User: A lone tyrosine sits in a loop at the site of interest on UPF0102 protein DBX63_05305, from Clostridia. I have this target and a nanobody design, both numbered sequentially along the chain.

Target: MNRRELGALGEALALRYMQERGFVLLAKNYRALRCEIDLVLRDGKTIVFAEVKTRAASSAYGLGREAVTAAKQRNIAKAAAAYLAAYSLYDACVRFDVLEVDAANNSVTHIPGAFTL

Starting binder: QVQLQESGGGLVQAGGSLTLSCAVSGLTSSLKIVGWFRQAPGKEREFVAAIGWSGGSTYYTDSVKGRFTISRDNAKNTVFLQMNSLKPEDTAVYYCAATRYRLGGLPGFPELYSYWGQGTQVTVSS

Modelled complex:
């Protein structure tokens, strides 16, 4: 499976996982200011901006848990600010999540509030 | 509709202290968080500290924990940053910023702040 196919599978698995848990999809692959957010979701009154990280091979050591870099977090925050403004979401509760997908096992690990400081 | 004015910057020797003030005026009832960011020449603007506008939680970047204290004077709509044990690497322009978003543990993203002061220079000599 090439990288493009793996990424698409990972996003599909992550989205299904979140929808089964009551999250509402607002946007997929949202682009603004040359930045991209993999999933924009609603959890009640909270707008959740989620980064999907997909691995082809499972790892007992958590090697696929490489942190989202500070630069990536900043880029996601830029696109999130654009989303909030475009949809007039001025008083929203805002959260940034990571969804780690193990494509070999079709499993998803949800890390809520993964961006701090 | 919301204005922020920093004051209290200046030149200080390493190991010294300064207190920065941010006077907040205008339509302040919608604000959720006020914070301090800093920018050294040639570097990205970085988070320093934040406080809930109505009280509550304070947040600090790791490099200032134990040295800096953020506080708010409710009567004066003023936020303070007490900076102790200053180091040359603390040299920067310090900006006060405010947001109407409920950010929880996420106060460190300048892109989520809608209102900014003009900045006050802090210079720490060795």
């Amino acid at each position: 499976m090439n990288r493009r196919e793996l990424g698409a599978l990972g996003e599909a698995l992550a989205l299904r996982y979140m929808q089964e848990r009551g999250f509402v999809l607002l946007a997929k692959n949202y682009r603004a200011l040359r930045c991209e957010i993999d999933l924009v979701l609603r959890d009640g009154k909270t707008i959740v901006f989620a980064e999907v990280k997909t691995r082809a091979a499972s790892s007992a050591y958590g090697l696929g848990r490489e942190a989202v870099t500070a630069a990536k977090q900043r880029n996601i925050a830029k696109a999130a600010a654009a989303y909030l403004a475009a949809y007039s979401l001025y008083d929203a509760c805002v959260r940034f999540d990571v969804l780690e997908v193990d494509a070999a096992n079709n499993s998803v690990t949800h890390i809520p509030g993964a961006f701090t400081l | 509709q919301v204005q922020l004015q920093e004051s209290g910057g200046g030149l200080v020797q390493a190991g010294g202290s300064l207190t920065l003030s941010c006077a907040v005026s205008g339509l302040t009832s919608s604000l959720k968080i006020v914070g301090w960011f800093r920018q050294a020449p040639g570097k990205e603007r970085e988070f320093v500290a934040a406080i809930g506008w109505s009280g509550g939680s304070t947040y600090y970047t790791d490099s200032v924990k134990g040295r800096f204290t953020i506080s708010r004077d409710n009567a004066k709509n003023t936020v303070f940053l007490q900076m102790n044990s200053l180091k040359p690497e603390d040299t920067a322009v310090y900006y006060c910023a405010a947001t109407r978003y409920r950010l929880g543990g996420l106060p460190g993203f300048p892109e989520l702040y809608s209102y900014w002061g003009q900045g006050t220079q802090v210079t720490v000599s060795s």

How do they meet?

Model: Every structure and outcome here is computed, and nothing is measured. The binder's CDR3 loop lies against that tyrosine, the target's Y90, and covers a nearby helix and strand. The binder's framework residue F47 touches target L117. Each step makes its changes on the running best and is compared with it.

User: The first step is Y101I with R102W, both in CDR3. What happens?

Model: Binder Y101 rests against target L84, Y90 and V94. Binder R102 pairs its backbone with target A92 and V94, hydrogen-bonds to the D91 backbone and touches C93. The changes are predicted to diminish binding greatly, leaving no reliable pose. Losing a ring at 101 or adding bulk at 102 could be responsible.

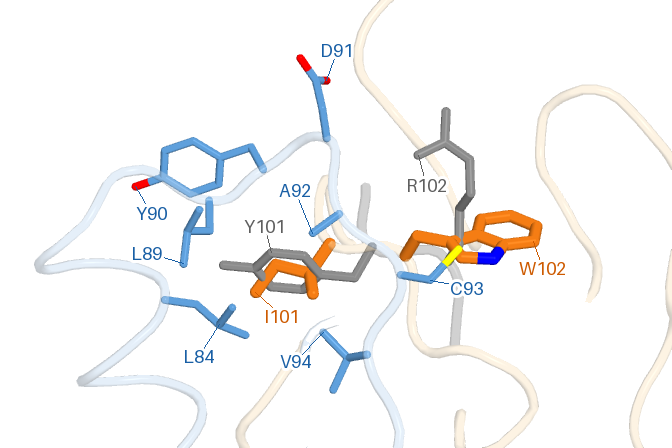
Y101I and R102W near target L84, Y90 and C93, with old side chains gray, new ones orange and target residues blue. Here and below, any dashes link polar atoms that lie close in one sampled model; the description keeps to bonds found in a majority of the models.

User: What about R102F with G105L? Binder R102 runs along the target's strand, while G105, also in CDR3, has no lasting contact.

Model: This design is less likely to bind, by the model. F102 keeps the backbone pairing and touches target D91 and C93, but loses the hydrogen bond to D91. L105 meets target T116 and pairs its backbone with L117, while binder Y59 and L106 reach target L117 and V94, respectively. These added contacts do not explain the decline.

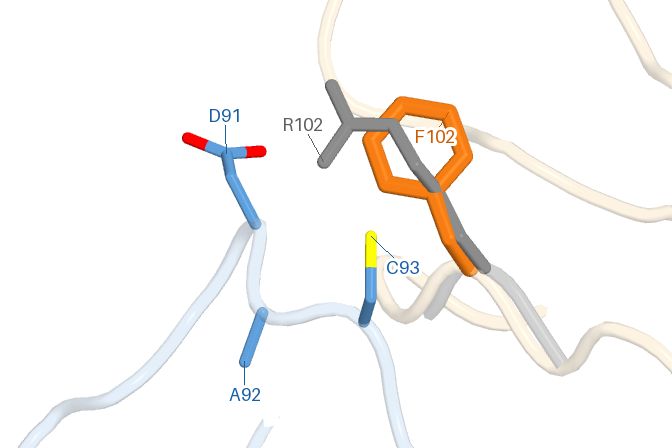
R102F beside target D91, A92 and C93.

User: And Y101W with L112G?

Model: Binder Y101 leans on target Y90, and L112, later in CDR3, covers target A81 and F96. The pair is expected to reduce affinity sharply, and no dependable complex emerges. Glycine probably leaves a hydrophobic patch uncovered, though the larger ring may contribute.

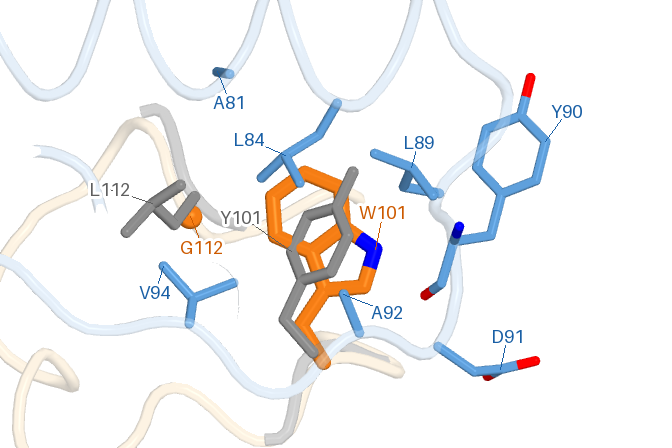
Y101W and L112G laid onto the earlier pose, near target A81, L84 and Y90.

User: Suppose Y101F comes alone, removing the hydroxyl from the ring that touches target L84, Y90 and V94.

Model: Predicted binding is about the same, so the starting design remains the running best. F101 keeps target L84 and Y90 but loses V94, and binder L112 picks up target A77. The hydroxyl appears dispensable.

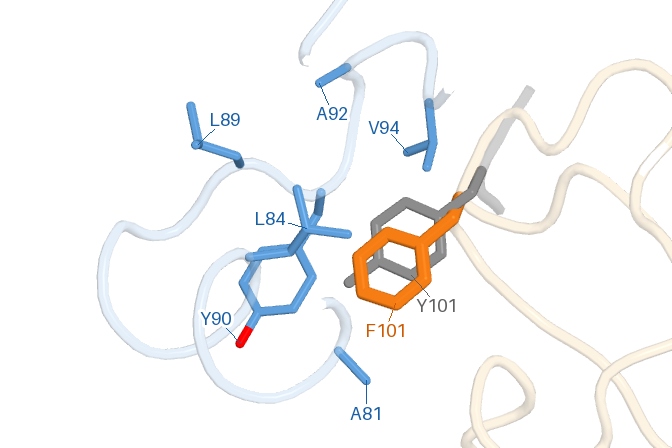
Y101F among target L84, Y90 and V94.

User: How does R102S with F109L fare?

Model: Binder R102 follows the target's strand, and F109 in CDR3 contacts target Q73, A77 and F115. Together the changes are predicted to diminish binding. S102 keeps the backbone pairing but drops the bond to target D91. L109 touches target A77 and F96, and binder L106 gains target G113. Losing the ring's reach to target Q73 and F115 may matter, but neither change is isolated.

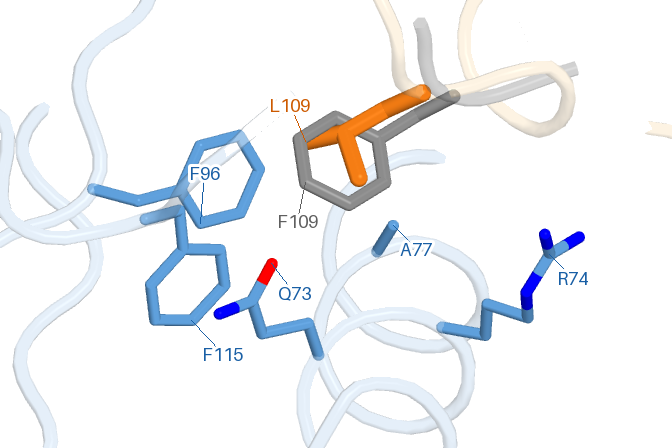
F109L near target Q73, A77, F96 and F115.

User: What if Y101V and F109I replace the rings lying against target Y90 and F115?

Model: By the model, that binder is far less likely to bind. It has no convincing placement, perhaps because short, branched side chains cannot cover the surface that flat rings do.

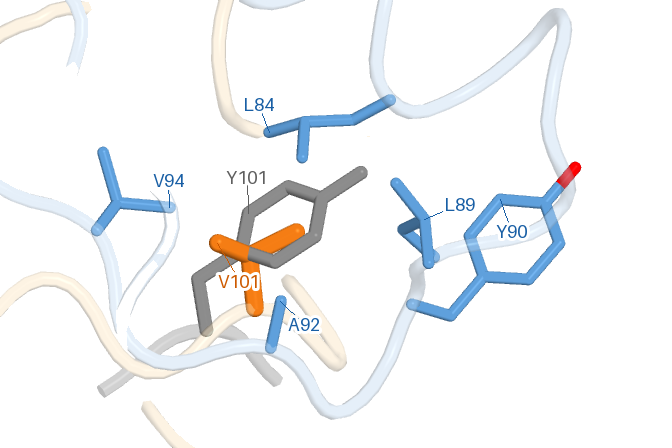
Y101V beside target L84, Y90 and V94.

User: Take Y101V with R102H, where the old residues touch target Y90 and C93, respectively.

Model: A large reduction in affinity is expected, with no trustworthy pose. Valine at 101 is shared with the previous step, which casts suspicion on it without clearing histidine.

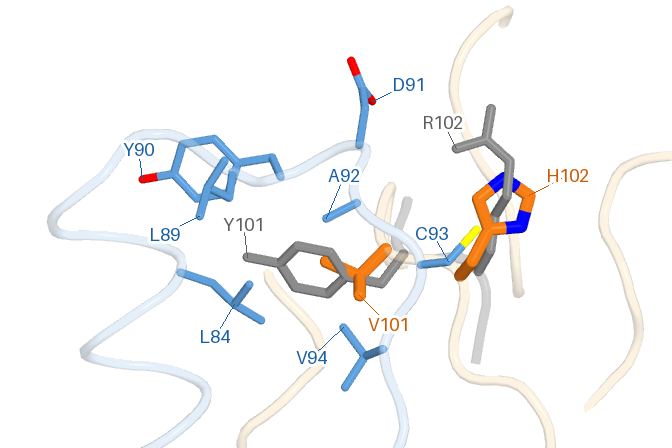
Y101V and R102H near target Y90, D91 and C93.

User: Y101L with L112Y swaps the binder's tyrosine on target L84 and Y90 with its leucine on target A81 and F96. What follows?

Model: The swap is predicted to diminish binding severely, and the contacts become uncertain. Composition is unchanged, so the shape at each position seems to count for more than overall hydrophobicity.

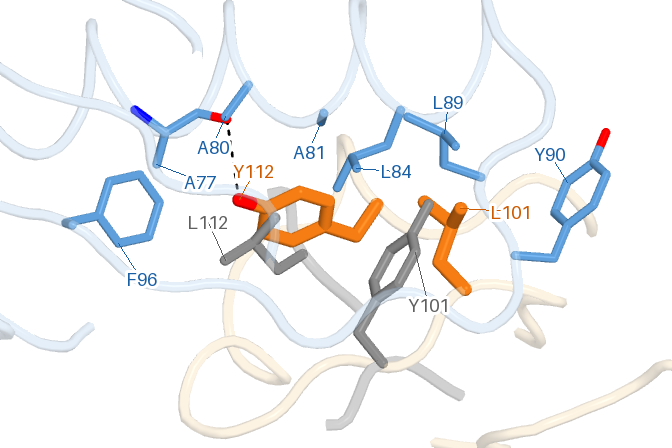
Y101L and L112Y near target A81, L84, Y90 and F96.

User: How about Y101K with G108L?

Model: Binder Y101 sits on the target's L84 and Y90 patch, while G108 in CDR3 only grazes target L117. The variant is much less likely to bind, by the model, and finds no settled pose. A charge on that nonpolar patch could be costly, as could a less flexible loop.

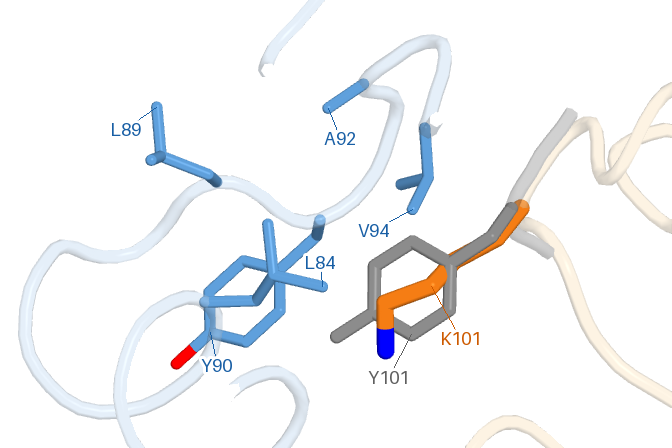
Y101K overlaid on the earlier pose, beside target L84, Y90 and V94.

User: And Y101S with L106I? The tyrosine covers that same patch, and L106 in CDR3 just brushes target T116.

Model: These changes are expected to reduce affinity greatly. No clear arrangement is predicted. Shrinking a ring to a small polar group seems a likelier cause than exchanging leucine for its isomer, though the two come together.

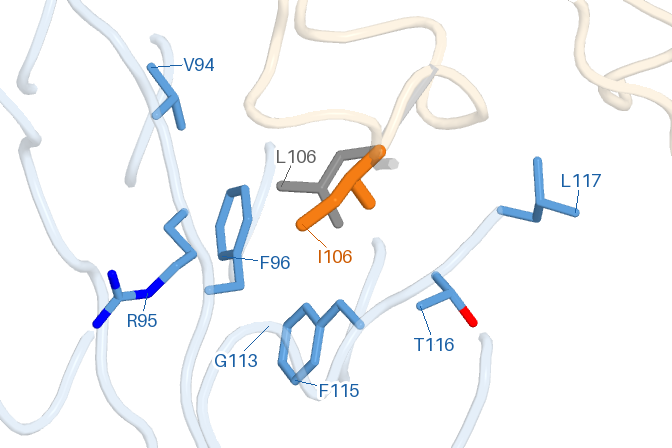
L106I placed on the earlier pose, near target G113, F115 and T116.

User: What do Y101F and R102N do, at the positions touching target Y90 and the D91 backbone?

Model: They leave expected affinity essentially unchanged, and are not carried forward. F101 contacts target L84 and Y90, while N102 touches target C93 and keeps a backbone bond to V94. Since Y101F alone is also neutral, the long arginine side chain looks unnecessary.

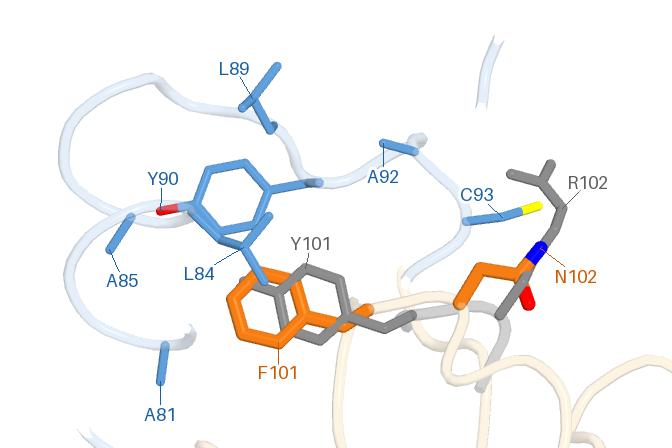
Y101F and R102N beside target L84, Y90 and C93.

User: Consider L112R alone, replacing the leucine against target A81 and F96.

Model: This single change makes the design far less likely to bind, by the model. No reliable pose remains. The likely reason is that alanine and phenylalanine offer nothing to compensate for burying a charge.

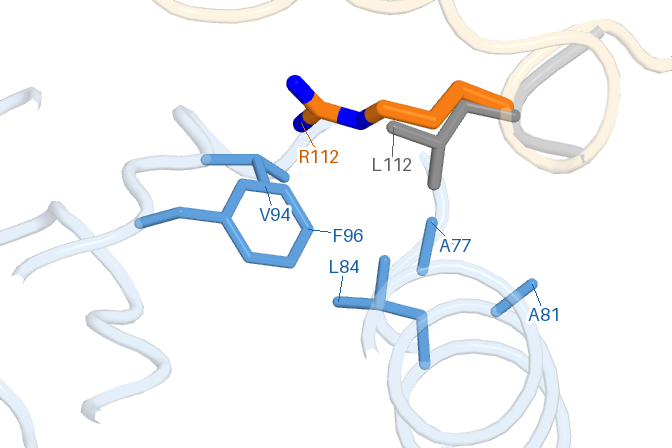
L112R superimposed on the earlier pose, near target A81 and F96.

User: What about R100Y with Y101F?

Model: Both old CDR3 residues touch target Y90, and R100 also forms a salt bridge with target D91. The pair is predicted to diminish binding. Y100 scarcely reaches target Y90, F101 stays on L84 and Y90, and binder R102 takes over the bridge to D91. Because Y101F alone is neutral, R100Y is the probable cause, perhaps through lost charge and packing.

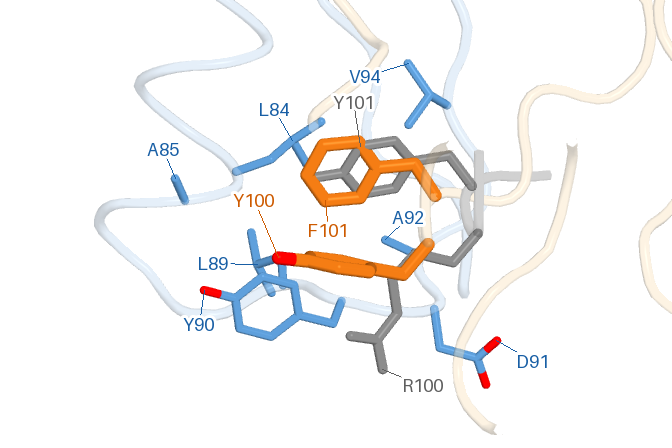
R100Y and Y101F near target L84, Y90 and D91.

User: Now G105N with L106K. Binder G105 has no stable partner, and L106 lightly touches target T116.

Model: This step is predicted to boost binding, and it becomes the running best. N105 still lacks a steady contact, but K106 hydrogen-bonds to the backbone of target G113 and F115. Lysine's long reach and amino group plausibly suit exposed carbonyls, although N105 could also help by shaping the loop.

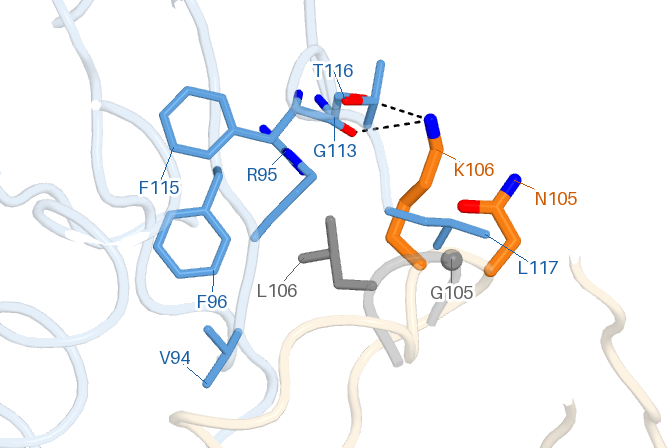
G105N and L106K beside target G113, F115 and T116.

User: On that design, what does Y101R do to the contact with target L84, Y90 and V94?

Model: It is expected to reduce affinity drastically, and the binder can no longer be placed with confidence. This isolates position 101, suggesting that a flexible, charged side chain cannot stand in for the aromatic ring.

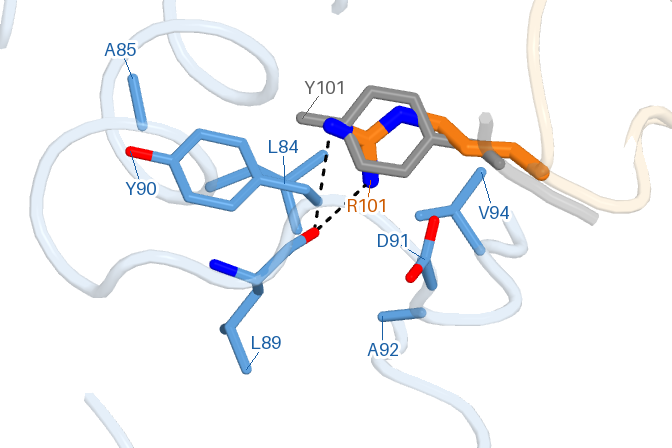
Y101R among target L84, Y90 and V94.

User: And G52S with R102N? Binder G52, in CDR2, makes no regular contact, while R102 bonds to the backbone of target D91, A92 and V94.

Model: The result is more likely to bind, by the model, so both changes join the running best. N102 keeps the backbone pairing with target A92 and V94 and still touches C93, while S52 has no steady partner. The contacts do not explain the gain, and an effect on loop shape is only a guess.

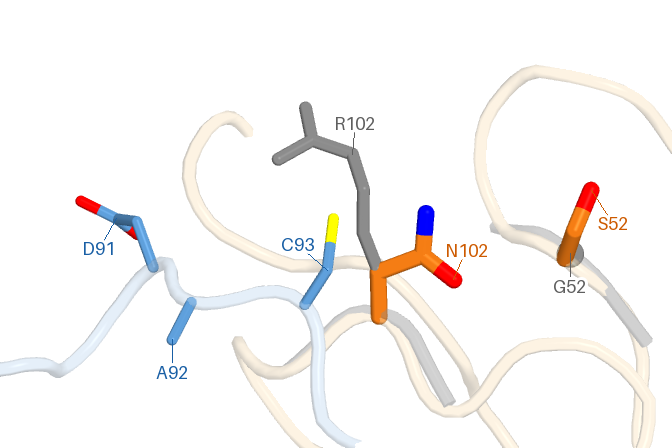
G52S and R102N, with target D91, A92 and C93.

User: What comes of G108H, at the glycine that skims target L117?

Model: Histidine is expected to enhance affinity and is carried forward. H108 hydrogen-bonds to the backbone of target F115 and T116 and lies against T116 and L117. In the binder's framework, R45 gains a backbone hydrogen bond to target R74, and F47 regains contact with target L117. Binder K106 settles against target G113 but loses its bond to F115, and binder F109 gives up a contact with target L117. A ring that can both pack and hydrogen-bond probably suits this end of the target chain.

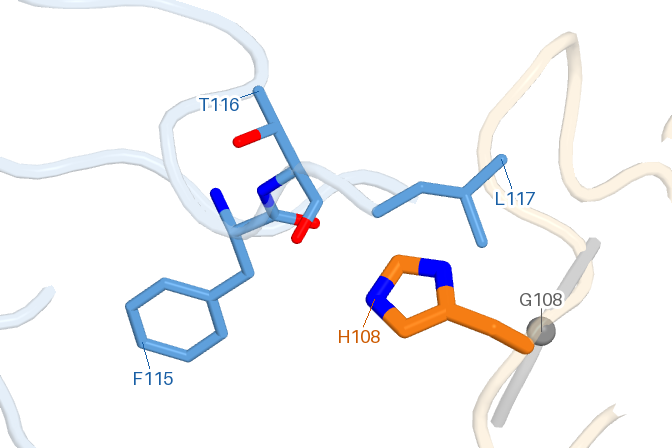
G108H against target F115, T116 and L117.

User: How about Y101W with P110K? Binder Y101 contacts target L84, Y90 and V94, and P110 in CDR3 rests on target R74.

Model: The combination is predicted to diminish binding, so it is not kept. W101 retains those contacts, adds target A81 and hydrogen-bonds to the L89 backbone. K110 puts a positive charge beside target R74, which loses its hydrogen bond with binder R45 and a salt bridge with binder E111. Repulsion is a plausible cause, though tryptophan's own effect is not separated.

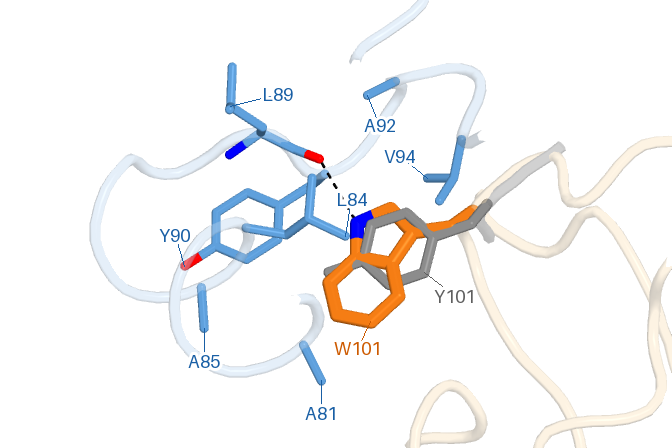
Y101W near target A81, L84, L89 and Y90.

User: Which design is best overall?

Model: It carries G52S, R102N, G105N, L106K and G108H, and by the model it is far more likely to bind than the start.

Final binder: QVQLQESGGGLVQAGGSLTLSCAVSGLTSSLKIVGWFRQAPGKEREFVAAISWSGGSTYYTDSVKGRFTISRDNAKNTVFLQMNSLKPEDTAVYYCAATRYNLGNKPHFPELYSYWGQGTQVTVSS

Its interface is predicted with confidence. Binder E44 and E111 both form salt bridges with target R74, and binder K106 lies along target G113, F115 and T116. Binder R100 still touches target Y90, though without its bridge to D91.

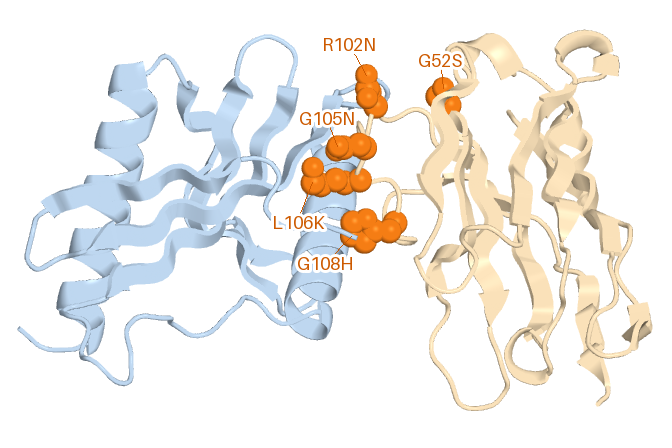
The whole final complex, with the target pale blue, the binder pale orange and side chains that differ from the start as orange spheres.

User: So what does this target want from a binder?

Model: The predictions favor a CDR3 with hydrophobic anchors: tyrosine or phenylalanine at 101 against target L84 and Y90, and leucine at 112 over target A81 and F96. On evidence from paired changes, they also favor keeping the binder's F109 and R100. Binder position 102 works mainly through backbone pairing with target A92 and V94, and asparagine is enough there.

Along the target's tail, from G113 to L117, the predictions prefer side chains that combine packing with polar groups, namely histidine at binder 108 and lysine at 106, the latter arriving together with N105. They disfavor a positive charge at binder 101 or 112, and every tested design without an aromatic ring at 101. Near target R74, they point toward keeping the acidic partners and avoiding an added positive charge.